The antibody in this series covers a patch of helix and loop on a DUF6922 domain-containing protein from Bacteroidota. The surface mixes hydrophobic side chains with acidic and basic ones.

The target sequence is: MKKLRNSSQKPNLHPKFFWDTDIDKLDWQKAYLAVIARIIERGGQDEIDEIVYFYGYKKVIKAIRDEIHFLPDYAIDDALKFFPELEKEKMHCYLNRKDKPYHWI

The starting antibody Fv is: VH: EVQLVQSGAEVKKPGESLKISCKGSGYSFTDYVIAWVRQMPGKGLEWMGMIFIESSTTRYSPSFQGQVTISADKSITTAYLQWSSLKASDTAMYYCARLPSIRHLYLDYWGQGTLVTVSS VL: DIVMTQTPLSSPVTLGQPASISCRSSQSPPRRRRGYGLSWLQQRPGQPPRLLIYKLSKRASGVPDRFSGSGAGTDFTLKISRVEAEDVGVYYCMQDYGALLTFGGGTKVEIK

Predicted structure:
């Protein structure tokens, strides 16, 4: 049974993903863009499932599509496979790439 | 309490159109995907396609692309499977089933099925 | 395309004896997504399918513990430790690989 989480709780994520952060002081609700981006880049399926449990599917989808400014190419490809509802051409992290024609100047 | 209730059996002639329905209840409809599955008489299960309810994004099996249209109406928590021109080979049982919108999906609740018979 | 191949096609079993059903996928998912898109369905005579096992080895709600799923790579197994009369039906594996769902061809379990 899935449980709702609130801002005073932590997602069940191993500290190894947050080596550069004081996780005892992290506001997990305010930092959701950074957390989601990191787990897309470095996590496996269990971590992907956990961020969906903690933040909610709709918030995660909106973050990936509309709010995260950068993901490396492999992470964009993996996000599409983790979340088949996403469309690459609608993702801001894809549209903001320097190798797009409108960015070549 | 989760239920998927499909429309009743259909008897049609080749060339006729048809739209069958799958009404979900007991859950947040937009958090899930509805998949359509065909089972021809005496045969196994074939995935036809699916619709992500929140975005209305559809995905089709290559075998069914261009053969059917999948749609949904969020306001009445109902998904649809539609043919513009039925063929005798469309005679089969059609199931809807739901799966969470996140990947690594499982079809956790199934409709009762809609028998479609297409004959002259 | 992913093809899911099930063996055997038919498995007649004496009541109380074990049954083992195999499923092979033509492709592995990428490392970061391995194993979690595999599920097993049961279809009893005259009924719609129902979920038995999801995420490779997790039993769905209400499924007896005599059902177990396992596998690695492209080879997956459903086991019924002691077949009961209510277990008669057709069993399907299913793989989710991105925007595609693929069923195995089915294995009929019947009492001999």
């Amino acid at each position: 049974m899935k449980k709702l989480r609130n801002s005073s709780q932590k997602p069940n994520l191993h500290p190894k993903f947050f080596w550069d952060t004081d996780i005892d002081k992290l506001d997990w609700q305010k930092a959701y863009l950074a957390v989601i981006a990191r787990i897309i880049e470095r996590g496996g399926q269990d971590e992907i499932d956990e961020i969906v449990y903690f933040y909610g599917y709709k918030k995660v989808i909106k973050a990936i599509r509309d709010e995260i400014h950068f993901l490396p190419d492999y992470a964009i490809d993996d996000a599409l496979k983790f979340f088949p509802e996403l469309e690459k051409e609608k993702m801001h992290c894809y549209l903001n790439r320097k190798d797009k024609p409108y960015h070549w100047i | 309490e989760v239920q998927l209730v499909q429309s009743g059996a259909e008897v049609k002639k080749p060339g006729e159109s048809l739209k069958i329905s799958c009404k979900g209840s007991g859950y947040s409809f937009t958090d899930y995907v509805i998949a359509w599955v065909r089972q021809m008489p005496g045969k196994g299960l074939e995935w036809m396609g699916m619709i992500f309810i929140e975005s209305s994004t559809t995905r089709y099996s290559p075998s069914f692309q261009g053969q059917v249209t999948i749609s949904a109406d969020k306001s009445i928590t109902t998904a649809y499977l539609q043919w513009s021109s039925l063929k005798a080979s469309d005679t089969a049982m059609y199931y809807c089933a739901r799966l969470p919108s996140i990947r690594h999906l499982y079809l956790d609740y199934w409709g009762q099925g809609t028998l479609v018979t297409v004959s002259s | 395309d992913i093809v899911m191949t099930q063996t055997p096609l038919s498995s007649p079993v004496t009541l109380g004896q074990p049954a083992s059903i195999s499923c092979r996928s033509s492709q592995s998912p990428p490392r970061r997504r391995r194993g979690y898109g595999l599920s097993w369905l049961q279809q009893r005579p005259g009924q719609p399918p129902r979920l038995l096992i999801y995420k490779l080895s997790k039993r769905a709600s209400g499924v007896p513990d005599r059902f177990s799923g396992s596998g690695a790579g492209t080879d997956f197994t459903l086991k019924i430790s002691r077949v009961e009369a209510e277990d008669v039906g057709v069993y399907y594996c299913m793989q989710d690989y991105g925007a595609l769902l693929t069923f195995g061809g089915g294995t009929k379990v019947e009492i001999k």

Numbering runs sequentially along each chain, and any residue not marked heavy-chain or light-chain belongs to the target. Every structure and every change in binding here is computed, not measured. Each mutant is built on and compared with the current lead, initially the starting antibody.

Is swapping heavy-chain isoleucine 102 to proline predicted to improve on the starting antibody? Yes, and this mutant becomes the current lead. In CDR-H3, isoleucine touches Val52, Tyr57 and Phe83, while proline keeps only Tyr57, which heavy-chain Ser101 releases. However, heavy-chain Arg103 gains contact with Val52 and a salt bridge to Asp49, so the rigid proline may help by positioning its neighbour.

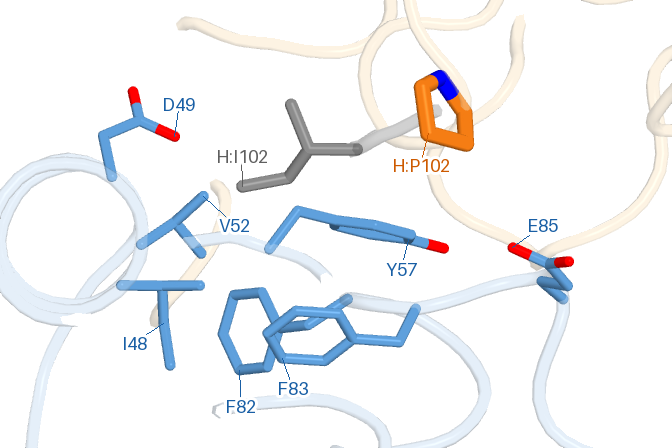
Heavy-chain isoleucine 102 (gray) to proline (orange), with target residues including Asp49, Val52, Tyr57 and Phe83 in blue. Only one of the repeated predictions is pictured each time, with dashes for its possible hydrogen bonds; the text counts only contacts that most of the models share.

Swapping heavy-chain glutamate 54 to aspartate would impair recognition of the target: true? Not true; predicted recognition stays steady, and the swap is not kept. The shorter CDR-H2 side chain no longer lies against Lys58 but preserves the salt bridge, which may be the part that matters.

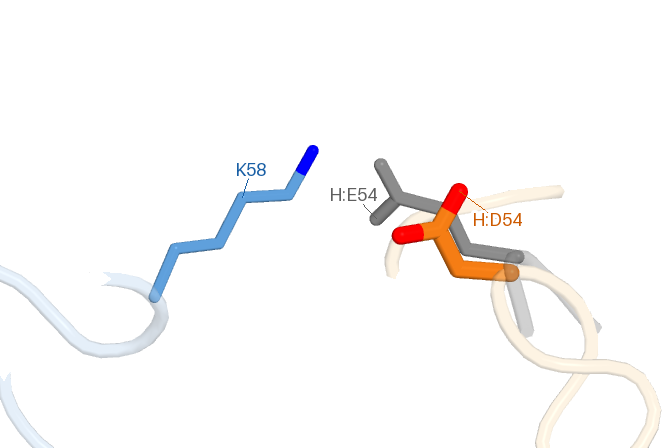
Heavy-chain glutamate 54 to aspartate, beside Lys58.

True or false: light-chain glycine 98 to tryptophan makes a weaker binder? False; modelled binding barely shifts, and the lead stands. Glycine has no stable contact from CDR-L3, whereas tryptophan reaches Lys81 and Phe82. Other contacts form too, but hydrogen bonds to the backbone of Lys81 and Glu85 disappear, so gains and losses may cancel.

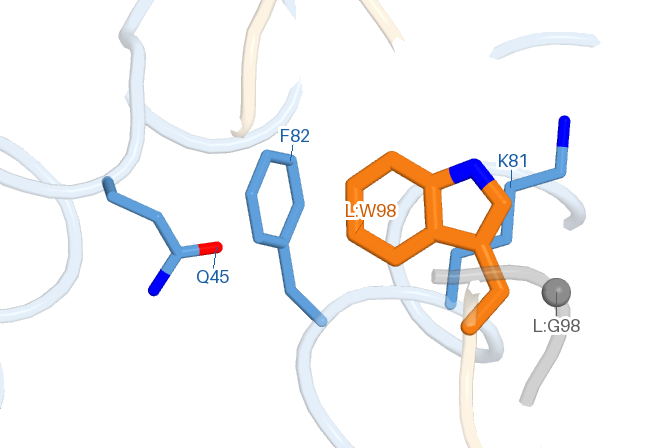
Light-chain glycine 98 to tryptophan, with Gln45, Lys81 and Phe82.

Relative to the current lead, does heavy-chain arginine 59 to glutamine give a tighter or a looser binder? Looser, by prediction. From CDR-H2, arginine hydrogen-bonds to the backbone of Pro84, Glu85 and Leu86. Glutamine holds only Pro84, probably lacking the reach and the donors to span this loop.

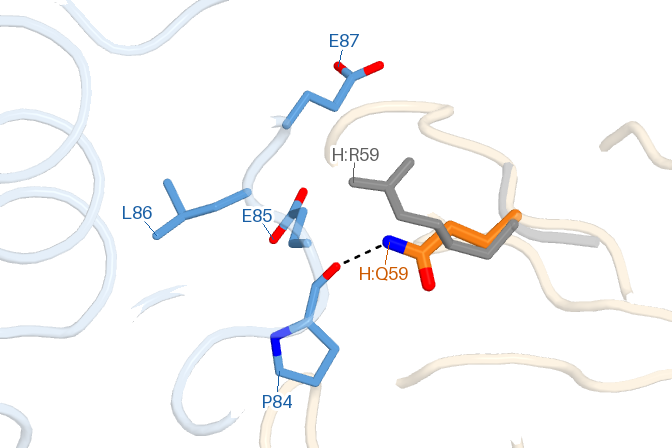
Heavy-chain arginine 59 to glutamine, with Pro84 through Glu87.

Which way does affinity move with heavy-chain glutamate 54 to glutamine plus light-chain proline 30 to glutamine? Predicted affinity falls sharply. The first swap removes the charge that pairs with Lys58, and the second replaces a CDR-L1 proline that grazes Lys81. The mutant cannot be placed reliably on the target, and neither swap can be blamed alone.

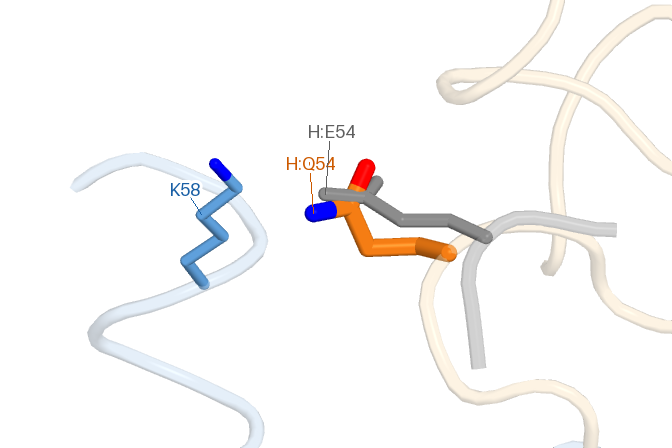
Heavy-chain glutamate 54 to glutamine, beside Lys58.

Is there any binding benefit from heavy-chain phenylalanine 52 to arginine with heavy-chain leucine 105 to phenylalanine? None; the pair is a large predicted liability. In the lead, the CDR-H2 phenylalanine rests on Pro84 and Glu85, and the CDR-H3 leucine also meets Pro84. Added charge and bulk may spoil this fit, but the mutant's binding position is too uncertain to tell.

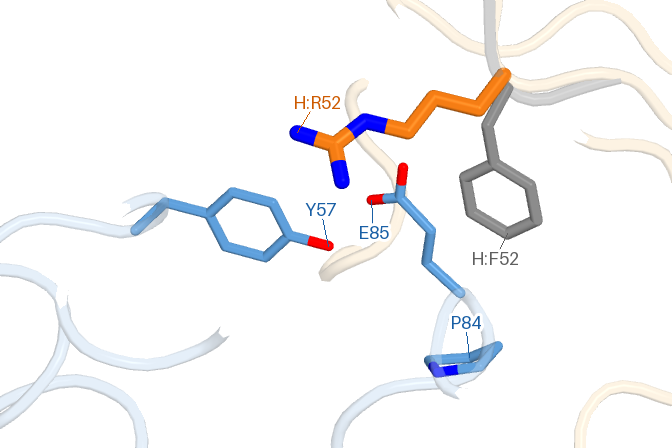
Heavy-chain phenylalanine 52 to arginine, overlaid on the earlier design's pose, with Tyr57, Pro84 and Glu85.

Is light-chain proline 30 to isoleucine predicted to improve on the current lead? No, it is a step backward. The faint touch on Lys81 goes, and light-chain Arg32 loses its hydrogen bonds to the backbone of Ile39, Ile40 and Gly43, with light-chain Arg33 taking over only in part. Proline therefore seems to matter by shaping CDR-L1.

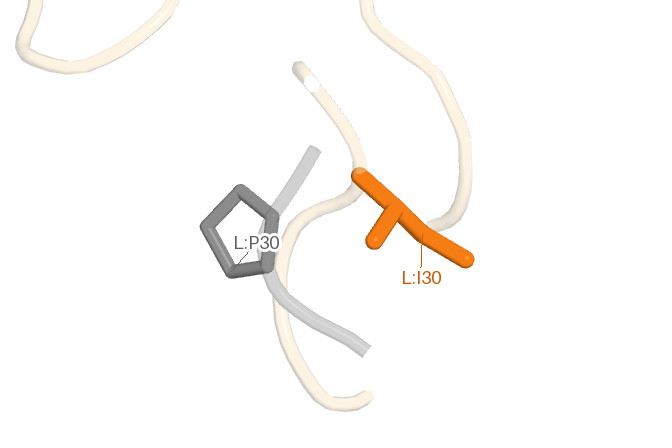
Light-chain proline 30 to isoleucine, with the old binder overlaid on the new pose and no target residue near enough to draw.

Would heavy-chain phenylalanine 52 to tyrosine impair recognition? Yes, recognition is expected to suffer. Tyrosine stays against Glu85 but loses Pro84. The added hydroxyl may shift the ring away from a favorable nonpolar fit with that proline.

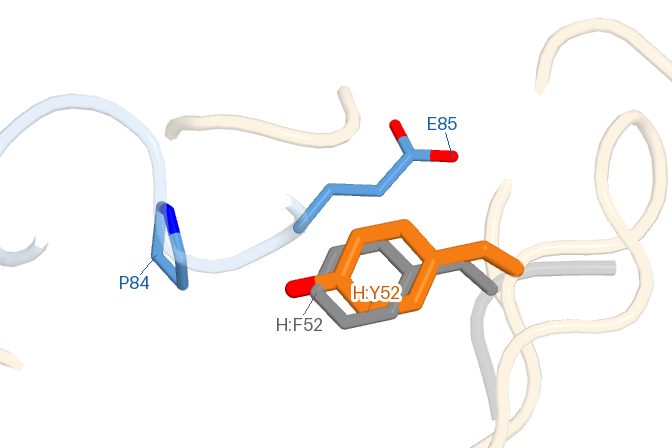
Heavy-chain phenylalanine 52 to tyrosine, with Pro84 and Glu85.

True or false: heavy-chain phenylalanine 52 to methionine weakens binding? True, predicted binding becomes far weaker. No dependable model of the complex emerges, so the new contacts are unknown. Methionine is hydrophobic but flexible, which suggests that the surface of Pro84 and Glu85 suits a flat, rigid ring.

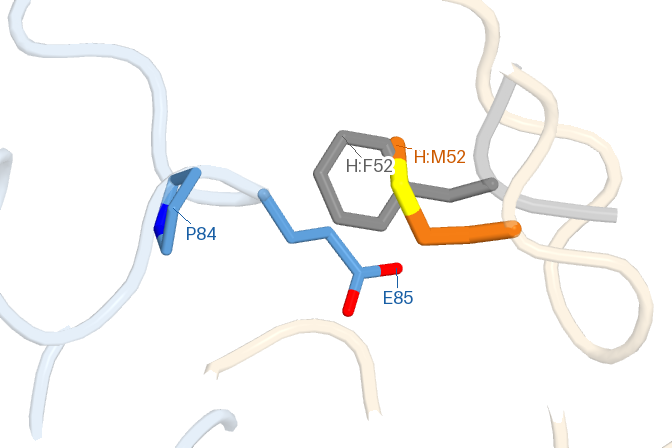
Heavy-chain phenylalanine 52 to methionine, with Pro84 and Glu85.

Is the heavy-chain arginine 59 to tyrosine mutant tighter or looser than the current lead? It is predicted to be much looser, and its placement is unresolved. Like glutamine, tyrosine presumably cannot reproduce arginine's bonds along the backbone from Pro84 to Leu86, and its ring may also be hard to accommodate.

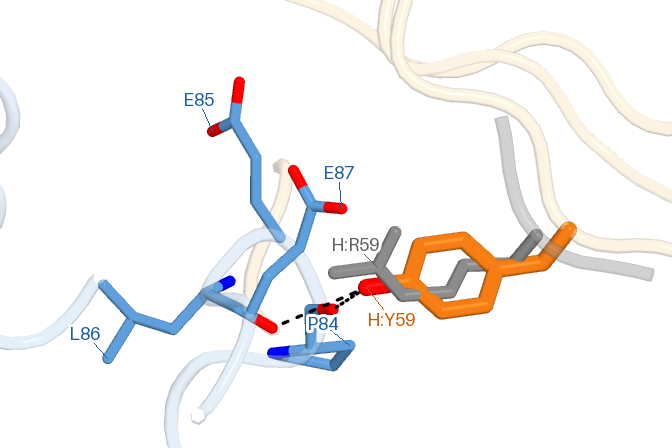
Heavy-chain arginine 59 to tyrosine, with Pro84 through Glu87.

In which direction does heavy-chain arginine 103 to isoleucine move affinity? Upward, by prediction, making this mutant the current lead. Isoleucine gives up the salt bridge to Asp49 but retains Val52, Tyr57 and Phe83, while heavy-chain Thr57 settles against Glu85. A branched nonpolar side chain plausibly suits this hydrophobic cluster better than a charged one that must shed water.

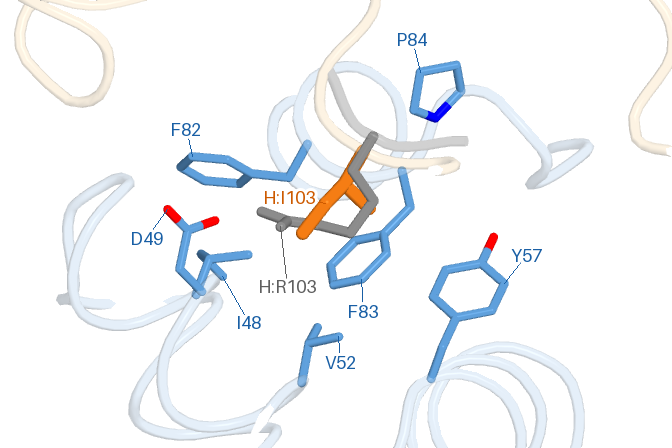
Heavy-chain arginine 103 to isoleucine, with Asp49, Val52, Tyr57 and Phe83.

Does binding benefit from heavy-chain leucine 99 to alanine together with light-chain aspartate 96 to alanine? Yes, there is a predicted benefit, and both swaps join the current lead. Neither position, in CDR-H3 and CDR-L3 respectively, holds the target before or after. Elsewhere, light-chain Pro30 and light-chain Tyr97 close on Lys81 and light-chain Ala99 meets Pro84, although hydrogen bonds to the backbone of Ile39 and Lys81 are lost. Smaller side chains may let the loops settle, but the two swaps' contributions cannot be separated.

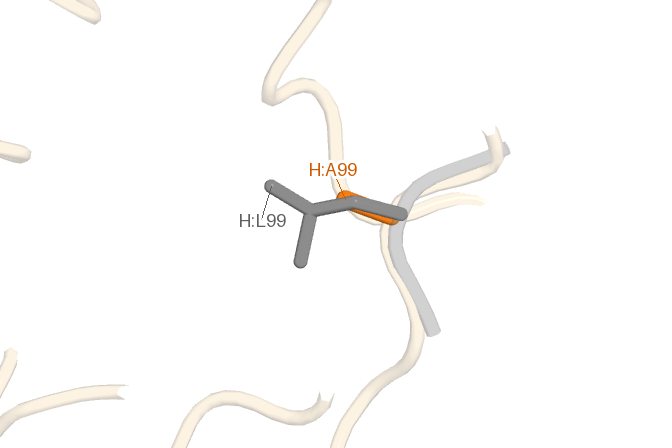
Heavy-chain leucine 99 to alanine, with no target residue near enough to draw.

Heavy-chain threonine 57 to valine plus light-chain lysine 58 to threonine would impair recognition: true? Not true; computed recognition holds steady, and neither swap is kept. Valine leans on Glu85 from CDR-H2 just as the similarly shaped threonine does, and the CDR-L2 position has no lasting contact either way.

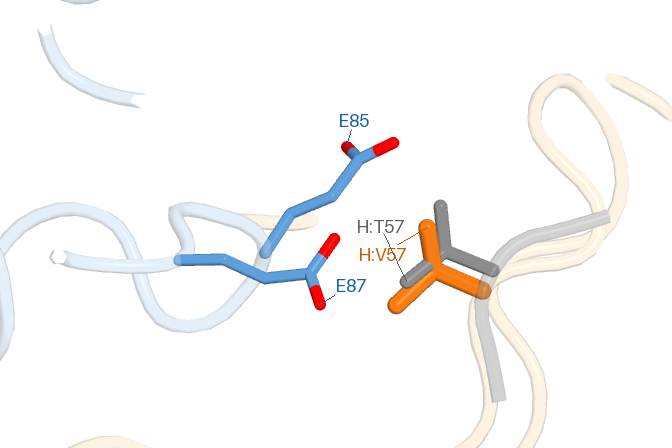
Heavy-chain threonine 57 to valine, with Glu85 and Glu87.

True or false: light-chain tyrosine 36 to histidine makes a weaker binder? False; predicted binding hardly moves, and tyrosine stays. Either CDR-L1 ring lies against Gln45. Histidine loses the hydrogen bond to Asp46 while light-chain Arg33 gains contact with Lys81, so that bond appears dispensable or easily offset.

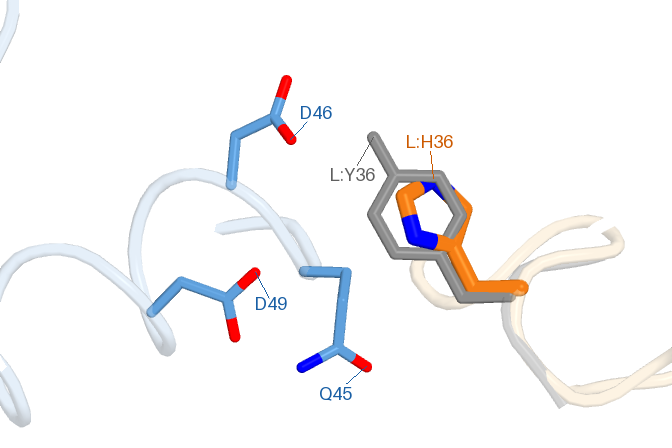
Light-chain tyrosine 36 to histidine, with Gln45, Asp46 and Asp49.

Against the current lead, does heavy-chain histidine 104 to isoleucine tighten or loosen binding? It loosens modelled binding. This CDR-H3 histidine touches Gln45 and hydrogen-bonds to Asp49. Isoleucine keeps only Gln45, and light-chain Tyr36 loses its bond to Asp46. This acidic spot seems to prefer a polar partner.

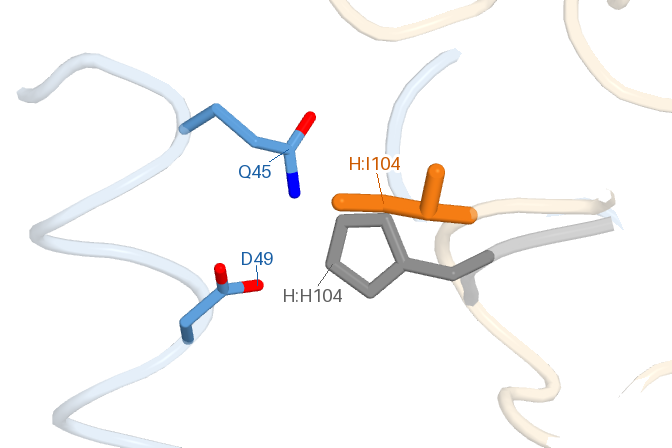
Heavy-chain histidine 104 to isoleucine, with Gln45 and Asp49.

Where does affinity go with heavy-chain tyrosine 32 to leucine? Nowhere; predicted affinity stays put, as does the lead. Neither side chain engages the target consistently from CDR-H1, which probably explains the indifference.

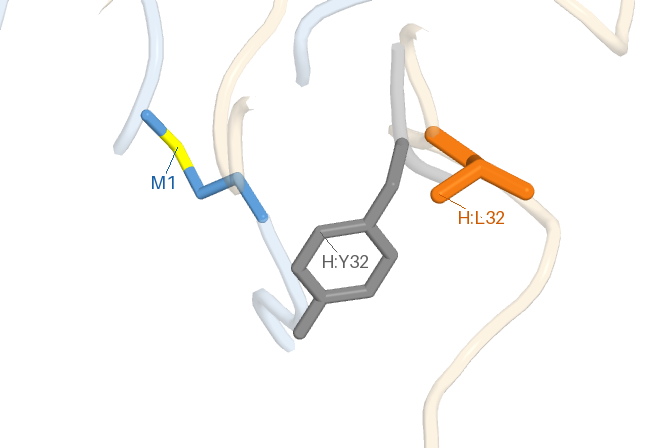
Heavy-chain tyrosine 32 to leucine, with Met1.

Is anything gained from heavy-chain serine 55 to histidine? Neither benefit nor harm is predicted, so serine remains in CDR-H2. Histidine preserves the hydrogen bond to Glu85 and adds packing with Tyr57 and Glu85, while heavy-chain Arg59 gains a salt bridge to Glu87. The contacts do not explain why these additions bring nothing.

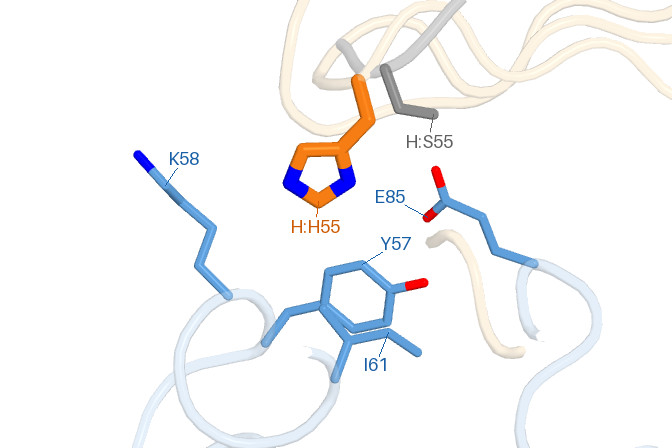
Heavy-chain serine 55 to histidine, with Tyr57, Lys58, Ile61 and Glu85.

Is heavy-chain threonine 57 to histidine with light-chain arginine 32 to lysine predicted to be an improvement? No, it is roughly equal and is not carried forward. Histidine adds a hydrogen bond to Glu85. Lysine retains the Asp78 salt bridge and Phe82 contact, and bonds to the backbone of Ile40 and Glu41 instead of Ile40 and Gly43. Either positive side chain may serve, at least in this pairing.

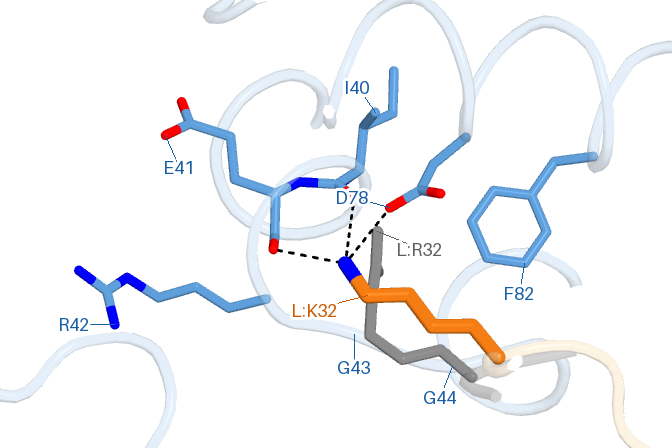
Light-chain arginine 32 to lysine, with Ile40 through Gly44, Asp78 and Phe82.

The best design overall is predicted to bind far better than the start. It carries heavy-chain leucine 99 to alanine, heavy-chain isoleucine 102 to proline, heavy-chain arginine 103 to isoleucine and light-chain aspartate 96 to alanine.

Its sequence is: VH: EVQLVQSGAEVKKPGESLKISCKGSGYSFTDYVIAWVRQMPGKGLEWMGMIFIESSTTRYSPSFQGQVTISADKSITTAYLQWSSLKASDTAMYYCARAPSPIHLYLDYWGQGTLVTVSS VL: DIVMTQTPLSSPVTLGQPASISCRSSQSPPRRRRGYGLSWLQQRPGQPPRLLIYKLSKRASGVPDRFSGSGAGTDFTLKISRVEAEDVGVYYCMQAYGALLTFGGGTKVEIK

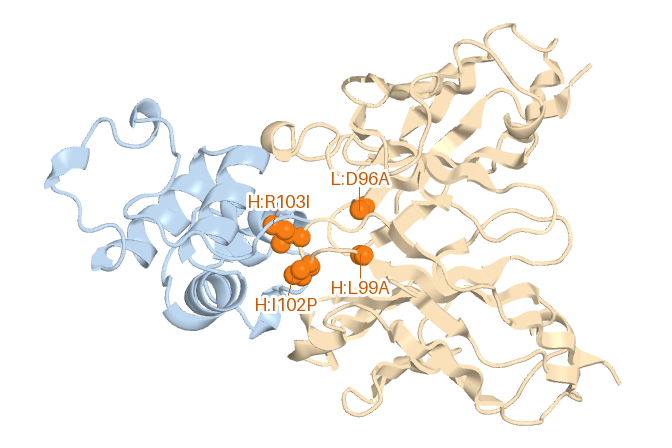
The whole final complex, with the target pale blue, the antibody pale orange and side chains that differ from the start as orange spheres.

What does this target want from a binder? Along the loop from Pro84 to Leu86, the predictions favor the plain aromatic ring of heavy-chain Phe52 and the long hydrogen-bond donor heavy-chain Arg59. They favor nonpolar heavy-chain Ile103 against Val52, Tyr57 and Phe83, but polar heavy-chain His104 facing Asp49. The best-ranked designs also pair an acid at heavy-chain position 54 with Lys58, and a base at light-chain position 32 with Asp78.

Behind these contacts, the predictions favor heavy-chain Pro102, light-chain Pro30, and the pairing of heavy-chain Ala99 with light-chain Ala96, probably for loop shape. They argue against tyrosine or methionine at heavy-chain position 52, glutamine or tyrosine at heavy-chain position 59, and isoleucine at heavy-chain position 104 or light-chain position 30. Larger side chains that add contacts, as at light-chain position 98 and heavy-chain position 55, bring no predicted gain.